# Shaping a nanobody against a MerR-type protein

The target is an HTH merR-type domain-containing protein from Bacillota. Its site is a mostly helical surface where acidic and hydrophobic side chains lie close together. The structures and binding effects described here, however plausible, are computed predictions and have not been measured.

Target sequence: MLTIREVTELTGIAASTLRYYEKEGLLPHVKRNETGKRLYDDEDLSWIHFVTALRATGMPIAQIQKYVYLYKEGDSTIAERKMMMLHHKKEIEKSIRELYFNLDKINYKLALYDVLESQIERTNIKI

Starting nanobody: QVKLEESGGGSVQTGGSLRLTCAASGRPNSLITMGWFRQAPGKEREFVSGIGRSGSRTGYADSVKGRFTISRDNAKNTVDLQMNSLKPEDTAIYYCAALQWYVKDWLPELFGYWGQGTQVTVSS

Backbone model:
Amino acid sequence: MLTIREVTELTGIAASTLRYYEKEGLLPHVKRNETGKRLYDDEDLSWIHFVTALRATGMPIAQIQKYVYLYKEGDSTIAERKMMMLHHKKEIEKSIRELYFNLDKINYKLALYDVLESQIERTNIKI
Amino acid sequence: QVKLEESGGGSVQTGGSLRLTCAASGRPNSLITMGWFRQAPGKEREFVSGIGRSGSRTGYADSVKGRFTISRDNAKNTVDLQMNSLKPEDTAIYYCAALQWYVKDWLPELFGYWGQGTQVTVSS
Repeated sequence: MLTIREVTELTGIAASTLRYYEKEGLLPHVKRNETGKRLYDDEDLSWIHFVTALRATGMPIAQIQKYVYLYKEGDSTIAERKMMMLHHKKEIEKSIRELYFNLDKINYKLALYDVLESQIERTNIKI
Repeated sequence: QVKLEESGGGSVQTGGSLRLTCAASGRPNSLITMGWFRQAPGKEREFVSGIGRSGSRTGYADSVKGRFTISRDNAKNTVDLQMNSLKPEDTAIYYCAALQWYVKDWLPELFGYWGQGTQVTVSS
């Protein structure tokens, strides 16, 4: 079991973010010791990374809360949870395609600057 | 991209010891579950030992309990398997495996990342 400090050191995720996740009901299994300190196991670490990935890929908090609610209902909701993940997968794939198009613009700029640097070198420009 | 690289394999006599190391690179902080599997010639890949990231969970196949010890160094992103009292039956290719998720059962089908394997040979 890990403390919140140990989780932040291990994952790089801020303690305030972890408290926010718990407050919003996004971490279904977080426990506390006798003094009220939060304790995290490997399942909690999986949930922390998963929620962080869903947020980073644009899933709204309300949808993440719905997923956690369905998870807590048990095996009867597996099909619905799978459909949520299939839909989100498609949204991520769309975002990847958009990023590739934007990367091409950056690659053009880099190629242009390689040419311009070579021209400056050949002309021996003094500043 | 996560990469797993095994080292420490080799040949020993019955009763000997070897220490295997798996080094993780790429995105190693995302790896919750790591473990060792092995495959002898003509046999299916089988679970040897597994370890979680939080330090509180380890697992061993019945055939290696008491002889093998798994350990994890999160700072170095390594998992070690200390293999003592080796037997000819331990002869196999040993694979490091990892997953970004907690698993209840150490099933090879659930692991998403695999090393290339390292040969362990135990002679009579």

Initially, the binder's CDR1 places I32 against target D42, L45 and H49. In CDR2, R53 and S54 meet target L10 and L2, respectively, and hydrogen-bond to D42. In CDR3, W101 rests on target S46 and F50, while Y102 lies against D42 and E43 and makes a backbone hydrogen bond with S46.

## 1. R57Y and Y102E

Which direction does predicted binding move with R57Y and Y102E?

Result: Downward.

Binder R57 only grazes target D42, whereas Y102 lies against both D42 and E43. Glutamate there would bring like charges together, a plausible penalty, although the variant has no reliable pose to confirm it. The starting design remains the current lead.

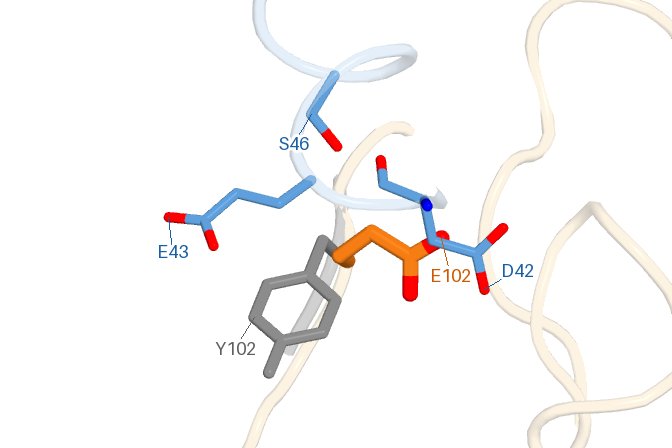
Y102E is overlaid on the earlier pose beside target D42, E43 and S46, with the old side chain gray, the new orange and the target blue. The close-ups each come from a single predicted structure, whose polar contacts are dashed; some don't hold up in repeat predictions, and the text doesn't count them.

## 2. I32V and Y102N

After I32V and Y102N, is the nanobody expected to bind more or less avidly?

Result: Less avidly, it seems.

Valine offers less hydrocarbon to target L45 and H49, and asparagine lacks the ring that covers D42 and E43. Lost packing may be responsible, but the variant cannot be placed with confidence.

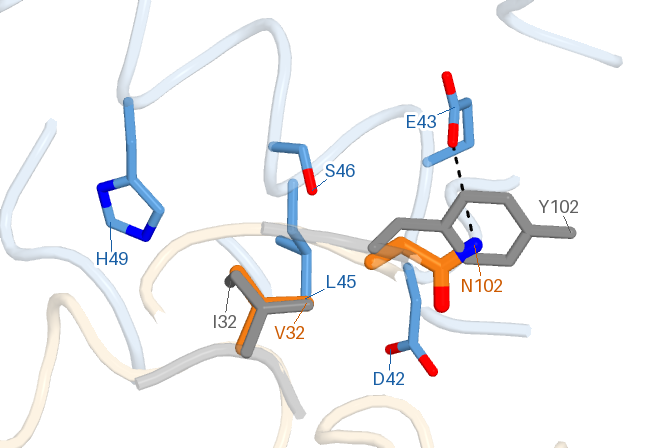
I32V and Y102N appear with target D42, E43, L45, S46 and H49.

## 3. S54Y and Y102I

Do S54Y and Y102I give better predicted affinity than the current lead has?

Result: No, far poorer affinity.

No dependable pose emerges. Tyrosine may be too bulky where binder S54 meets target L2 and D42, while branched isoleucine may poorly replace the flat ring of Y102.

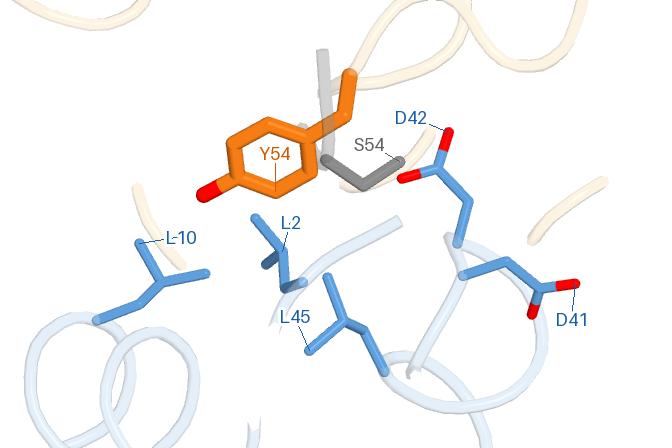
S54Y is shown among target L2, L10, D41, D42 and L45.

## 4. S30G and W101F

Up, down or flat: how does the S30G and W101F variant affect modelled binding?

Result: Up.

The smaller ring of F101 keeps its contact with target F50 but gives up S46. G30 brushes target H49, where serine had no lasting contact. Elsewhere, binder I32 trades target H49 for S46, R53 reaches target L45, and N29 hydrogen-bonds to the backbone of target T11. A flexible glycine and a smaller ring may together let the loops settle. This variant becomes the current lead.

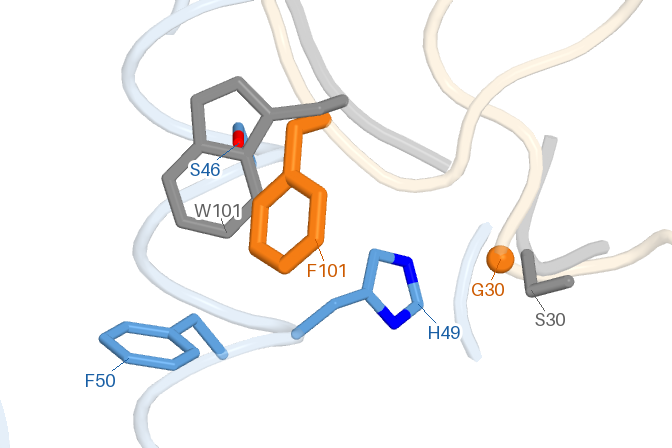
W101F and S30G appear with target S46, H49 and F50.

## 5. R57E and Y102D

Which way does computed binding move with R57E and Y102D?

Result: Downward.

Both substitutions put carboxylates at positions near target D42, and Y102D also removes the ring lying against E43. Repulsion is a reasonable inference, though the pose is uncertain.

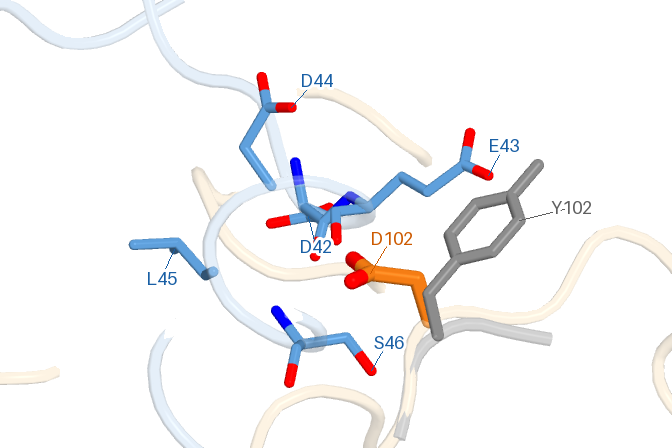
Y102D is overlaid on the earlier pose beside target D42 through S46.

## 6. R53G, S54G and Y102R

After R53G, S54G and Y102R, is predicted binding more or less avid?

Result: Much less avid, it seems.

The glycines remove side chains that touch target L2, L10 and L45, along with the serine hydroxyl that bonds to D42. Arginine might seem suited to the acidic patch, but it does not rescue this combination, which finds no convincing pose.

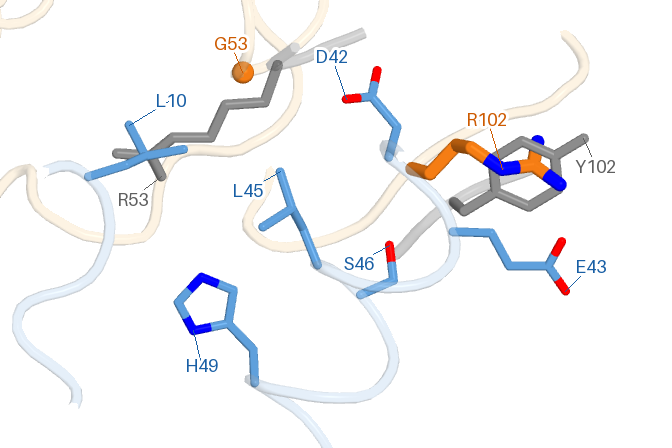
Y102R and R53G are shown with target residues including L10, D42, E43 and L45.

## 7. R53K and S54L

Do R53K and S54L improve on the current lead's predicted affinity?

Result: Yes, better affinity.

K53 preserves arginine's contacts with target L10 and L45 and its backbone hydrogen bond to D42. L54 gives up serine's side-chain bond to D42, keeps the backbone one, and extends its packing from target L2 to D41, D42 and L45. Filling space between target leucines probably helps, although neither substitution is tested alone.

Meanwhile, binder N29 moves its hydrogen bond from target T11 to L10, and framework N74 leaves L10. Both substitutions carry forward.

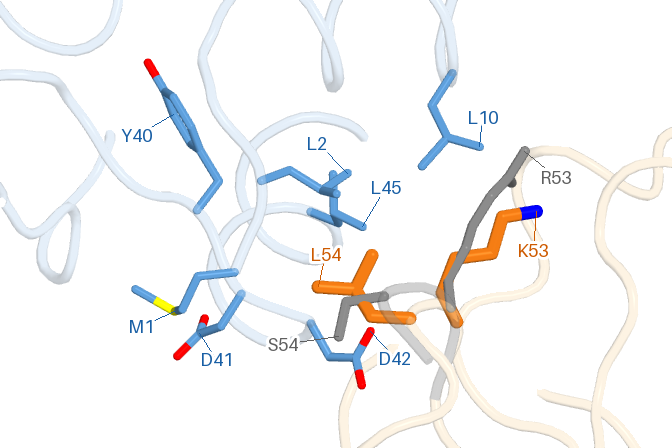
S54L and R53K appear with target residues including L2, L10, D41, D42 and L45.

## 8. N29K, I32H and Y102K

Up, down or flat: where do N29K, I32H and Y102K take predicted binding?

Result: Far down.

The binder loses the amide that bonds to target L10's backbone, the aliphatic side chain against L45, and the ring over D42 and E43. With no trustworthy pose, we can only infer that added positive charge cannot replace that fit.

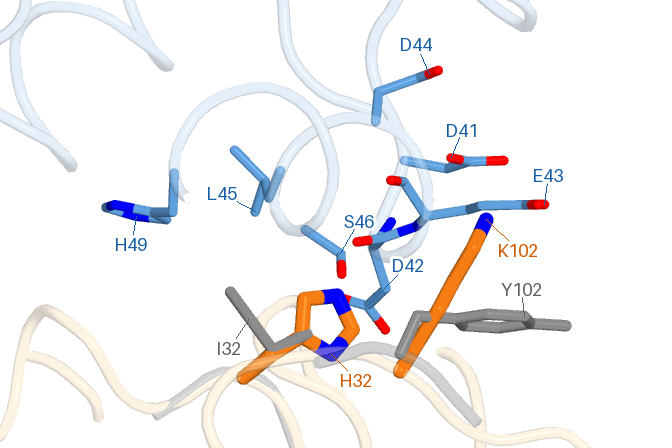
Y102K and I32H are overlaid on the earlier pose beside target D41 through S46 and H49.

## 9. Q100R and F101Y

Which direction does modelled binding take with Q100R and F101Y?

Result: Sharply downward.

In CDR3, R100 skims target S46 as glutamine did, and Y101 still meets F50. Binder I32 loses its contact with S46, but so small a change hardly explains the drop. The new charge or hydroxyl may be costly to accommodate.

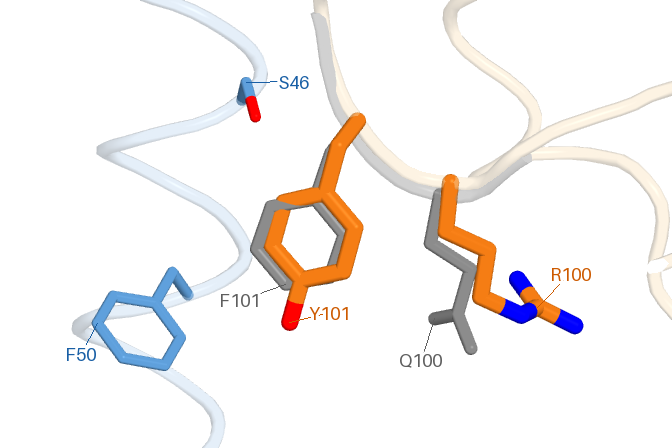
F101Y and Q100R are shown with target S46 and F50.

## 10. I32L, F101Y and Y102W

After I32L, F101Y and Y102W, should we expect more or less avid binding?

Result: Much less avid, by prediction.

L32 keeps target L45 and S46 while exchanging D42 for H49, and both new aromatics retain their predecessors' contacts. The contacts thus leave the loss largely unexplained. F101Y recurs from the previous variant, casting suspicion on its hydroxyl near target F50 without isolating it.

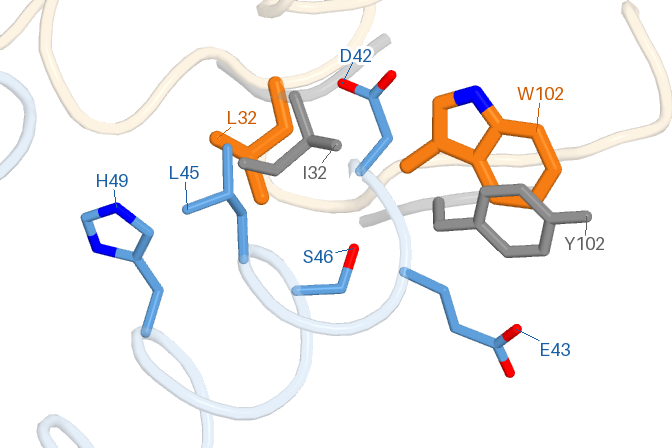
I32L and Y102W appear with target D42, E43, L45, S46 and H49.

## 11. G52T and S56R

Do G52T and S56R give better computed affinity than the current lead has?

Result: No, about equal affinity.

In CDR2, T52 presses against and hydrogen-bonds to target D42, which glycine scarcely reached. R56 contacts target M1 and forms a salt bridge with D41, where serine had no steady partner. Binder N29 also regains its bond to target T11. The cost of desolvating and ordering arginine may offset these gains. The current lead stands.

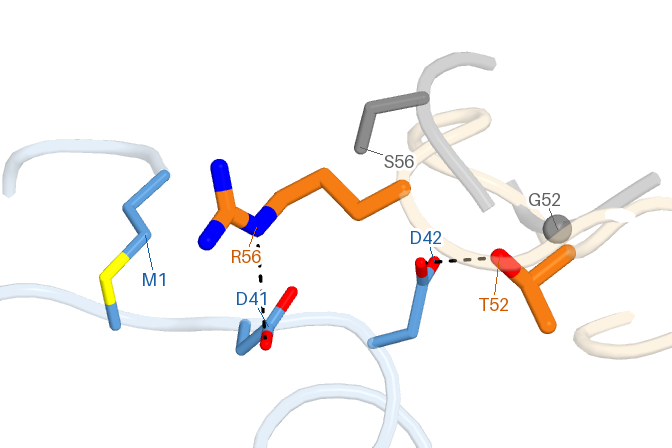
S56R and G52T are shown with target M1, D41 and D42.

## 12. L54K and F101W

Up, down or flat: how do L54K and F101W affect predicted binding?

Result: Far down.

Lysine puts a charge where leucine nestles against target L2 and L45, and tryptophan restores the larger ring beside F50. The pose becomes unreliable. Since the starting design docks with W101, L54K is the likelier cause, despite the nearby acids.

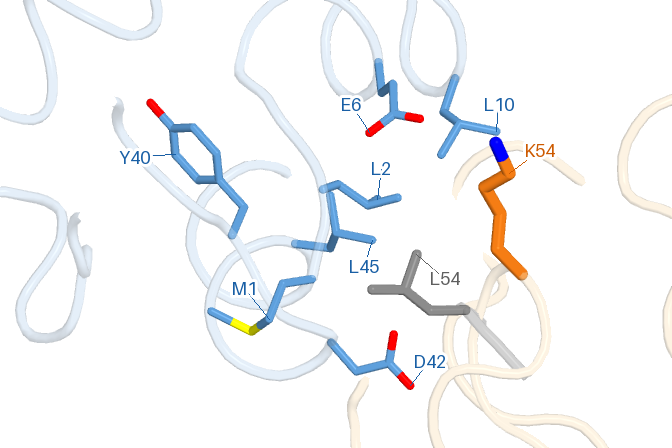
L54K appears among target residues including L2, E6, L10, D42 and L45.

## 13. P28T, G52T and R57K

Which way does predicted binding move with P28T, G52T and R57K?

Result: Upward.

T52 again packs against and hydrogen-bonds to target D42. T28, like proline, makes no lasting contact, and K57, like arginine, only grazes D42. Binder S56, retained this time, gains hydrogen bonds to target D41 and D42. N29 shifts its bond from target L10 to T11, while I32 loses target D42 and K53 loses target L45.

A richer polar network plausibly outweighs those losses, though T28 and K57 may contribute indirectly. All three substitutions enter the current lead.

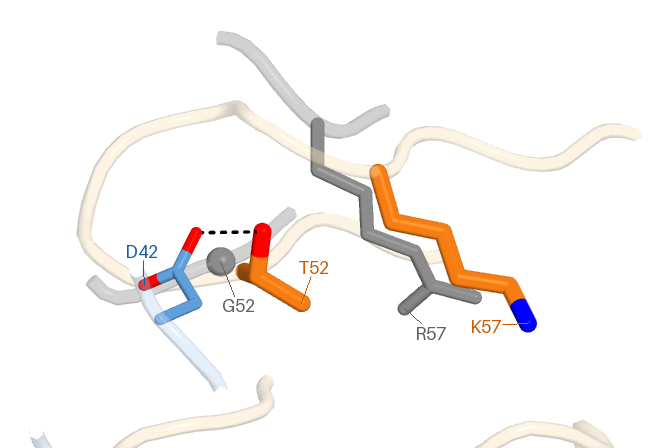
G52T and R57K are shown with target D42.

## 14. S56N and Y102P

After S56N and Y102P, is modelled binding more or less avid?

Result: Far less avid, it seems.

N56 merely brushes target D41 and D42, losing serine's hydrogen bonds. P102 touches target E43 and S46 but loses D42 and the backbone bond to S46, consistent with proline's lack of an amide hydrogen. Either loss could matter.

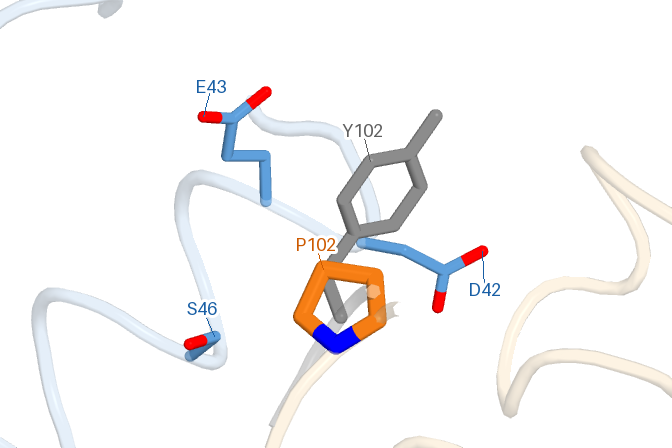
Y102P appears beside target D42, E43 and S46.

## 15. N29S and I32D

Do N29S and I32D give better predicted affinity than the current lead has?

Result: No, much poorer affinity.

S29 loses the hold on target T11 and only skims H49. D32 replaces packing against target L45 and S46 with a negative charge near D42, and binder S56 loses its bond to D41. Repulsion and lost contacts probably combine.

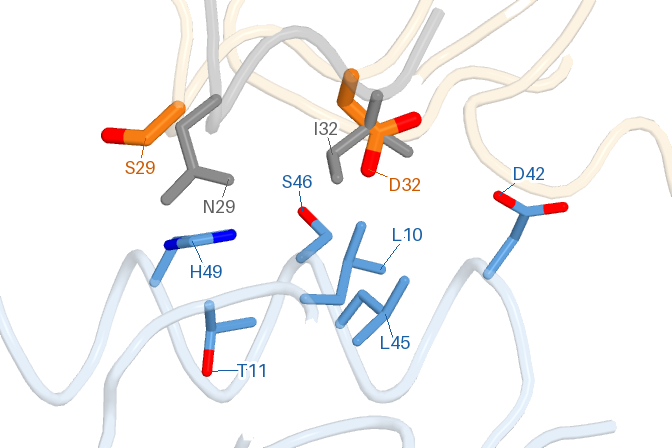
I32D and N29S are shown with target residues including T11, D42, L45, S46 and H49.

## What this target wants from a binder

Variant 13 is the best overall, carrying P28T, S30G, G52T, R53K, S54L, R57K and W101F. It is predicted to bind far better than the starting design, with a confidently modelled interface.

Final sequence: QVKLEESGGGSVQTGGSLRLTCAASGRTNGLITMGWFRQAPGKEREFVSGITKLGSKTGYADSVKGRFTISRDNAKNTVDLQMNSLKPEDTAIYYCAALQFYVKDWLPELFGYWGQGTQVTVSS

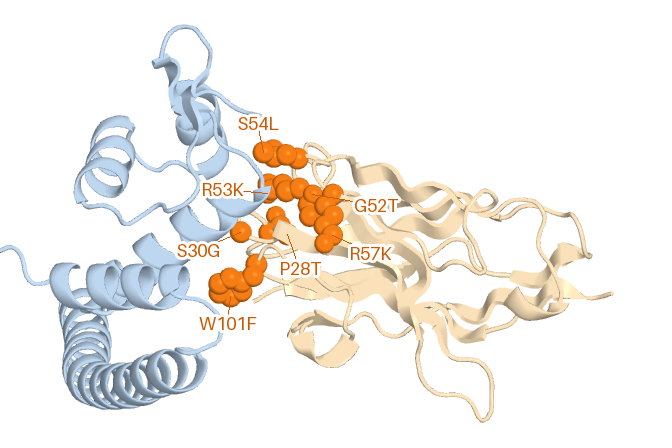
The final complex shows the target in pale blue and the binder in pale orange, with side chains that differ from the start as orange spheres.

The predictions favor surrounding target D42 with neutral hydrogen-bond partners: small hydroxyl side chains at binder 52 and 56, the latter also reaching target D41, and backbone bonds from 53 through 56. Beside this network, they favor leucine at 54 against target L2 and L45, a long side chain at 53 against L10, and isoleucine at 32 against L45 and S46. Binder N29 supplies an amide for target T11, F101 a plain aromatic ring for F50, and Y102 a ring over D42 and E43 plus a backbone bond to S46.

The predictions disfavor acids near target D42, lysine at binder 54, glycines at 53 and 54, and tyrosine at 101. Every variant replacing I32 or Y102 also fares worse, even when it adds positive charge. Because substitutions always come in groups, each of these preferences remains an inference.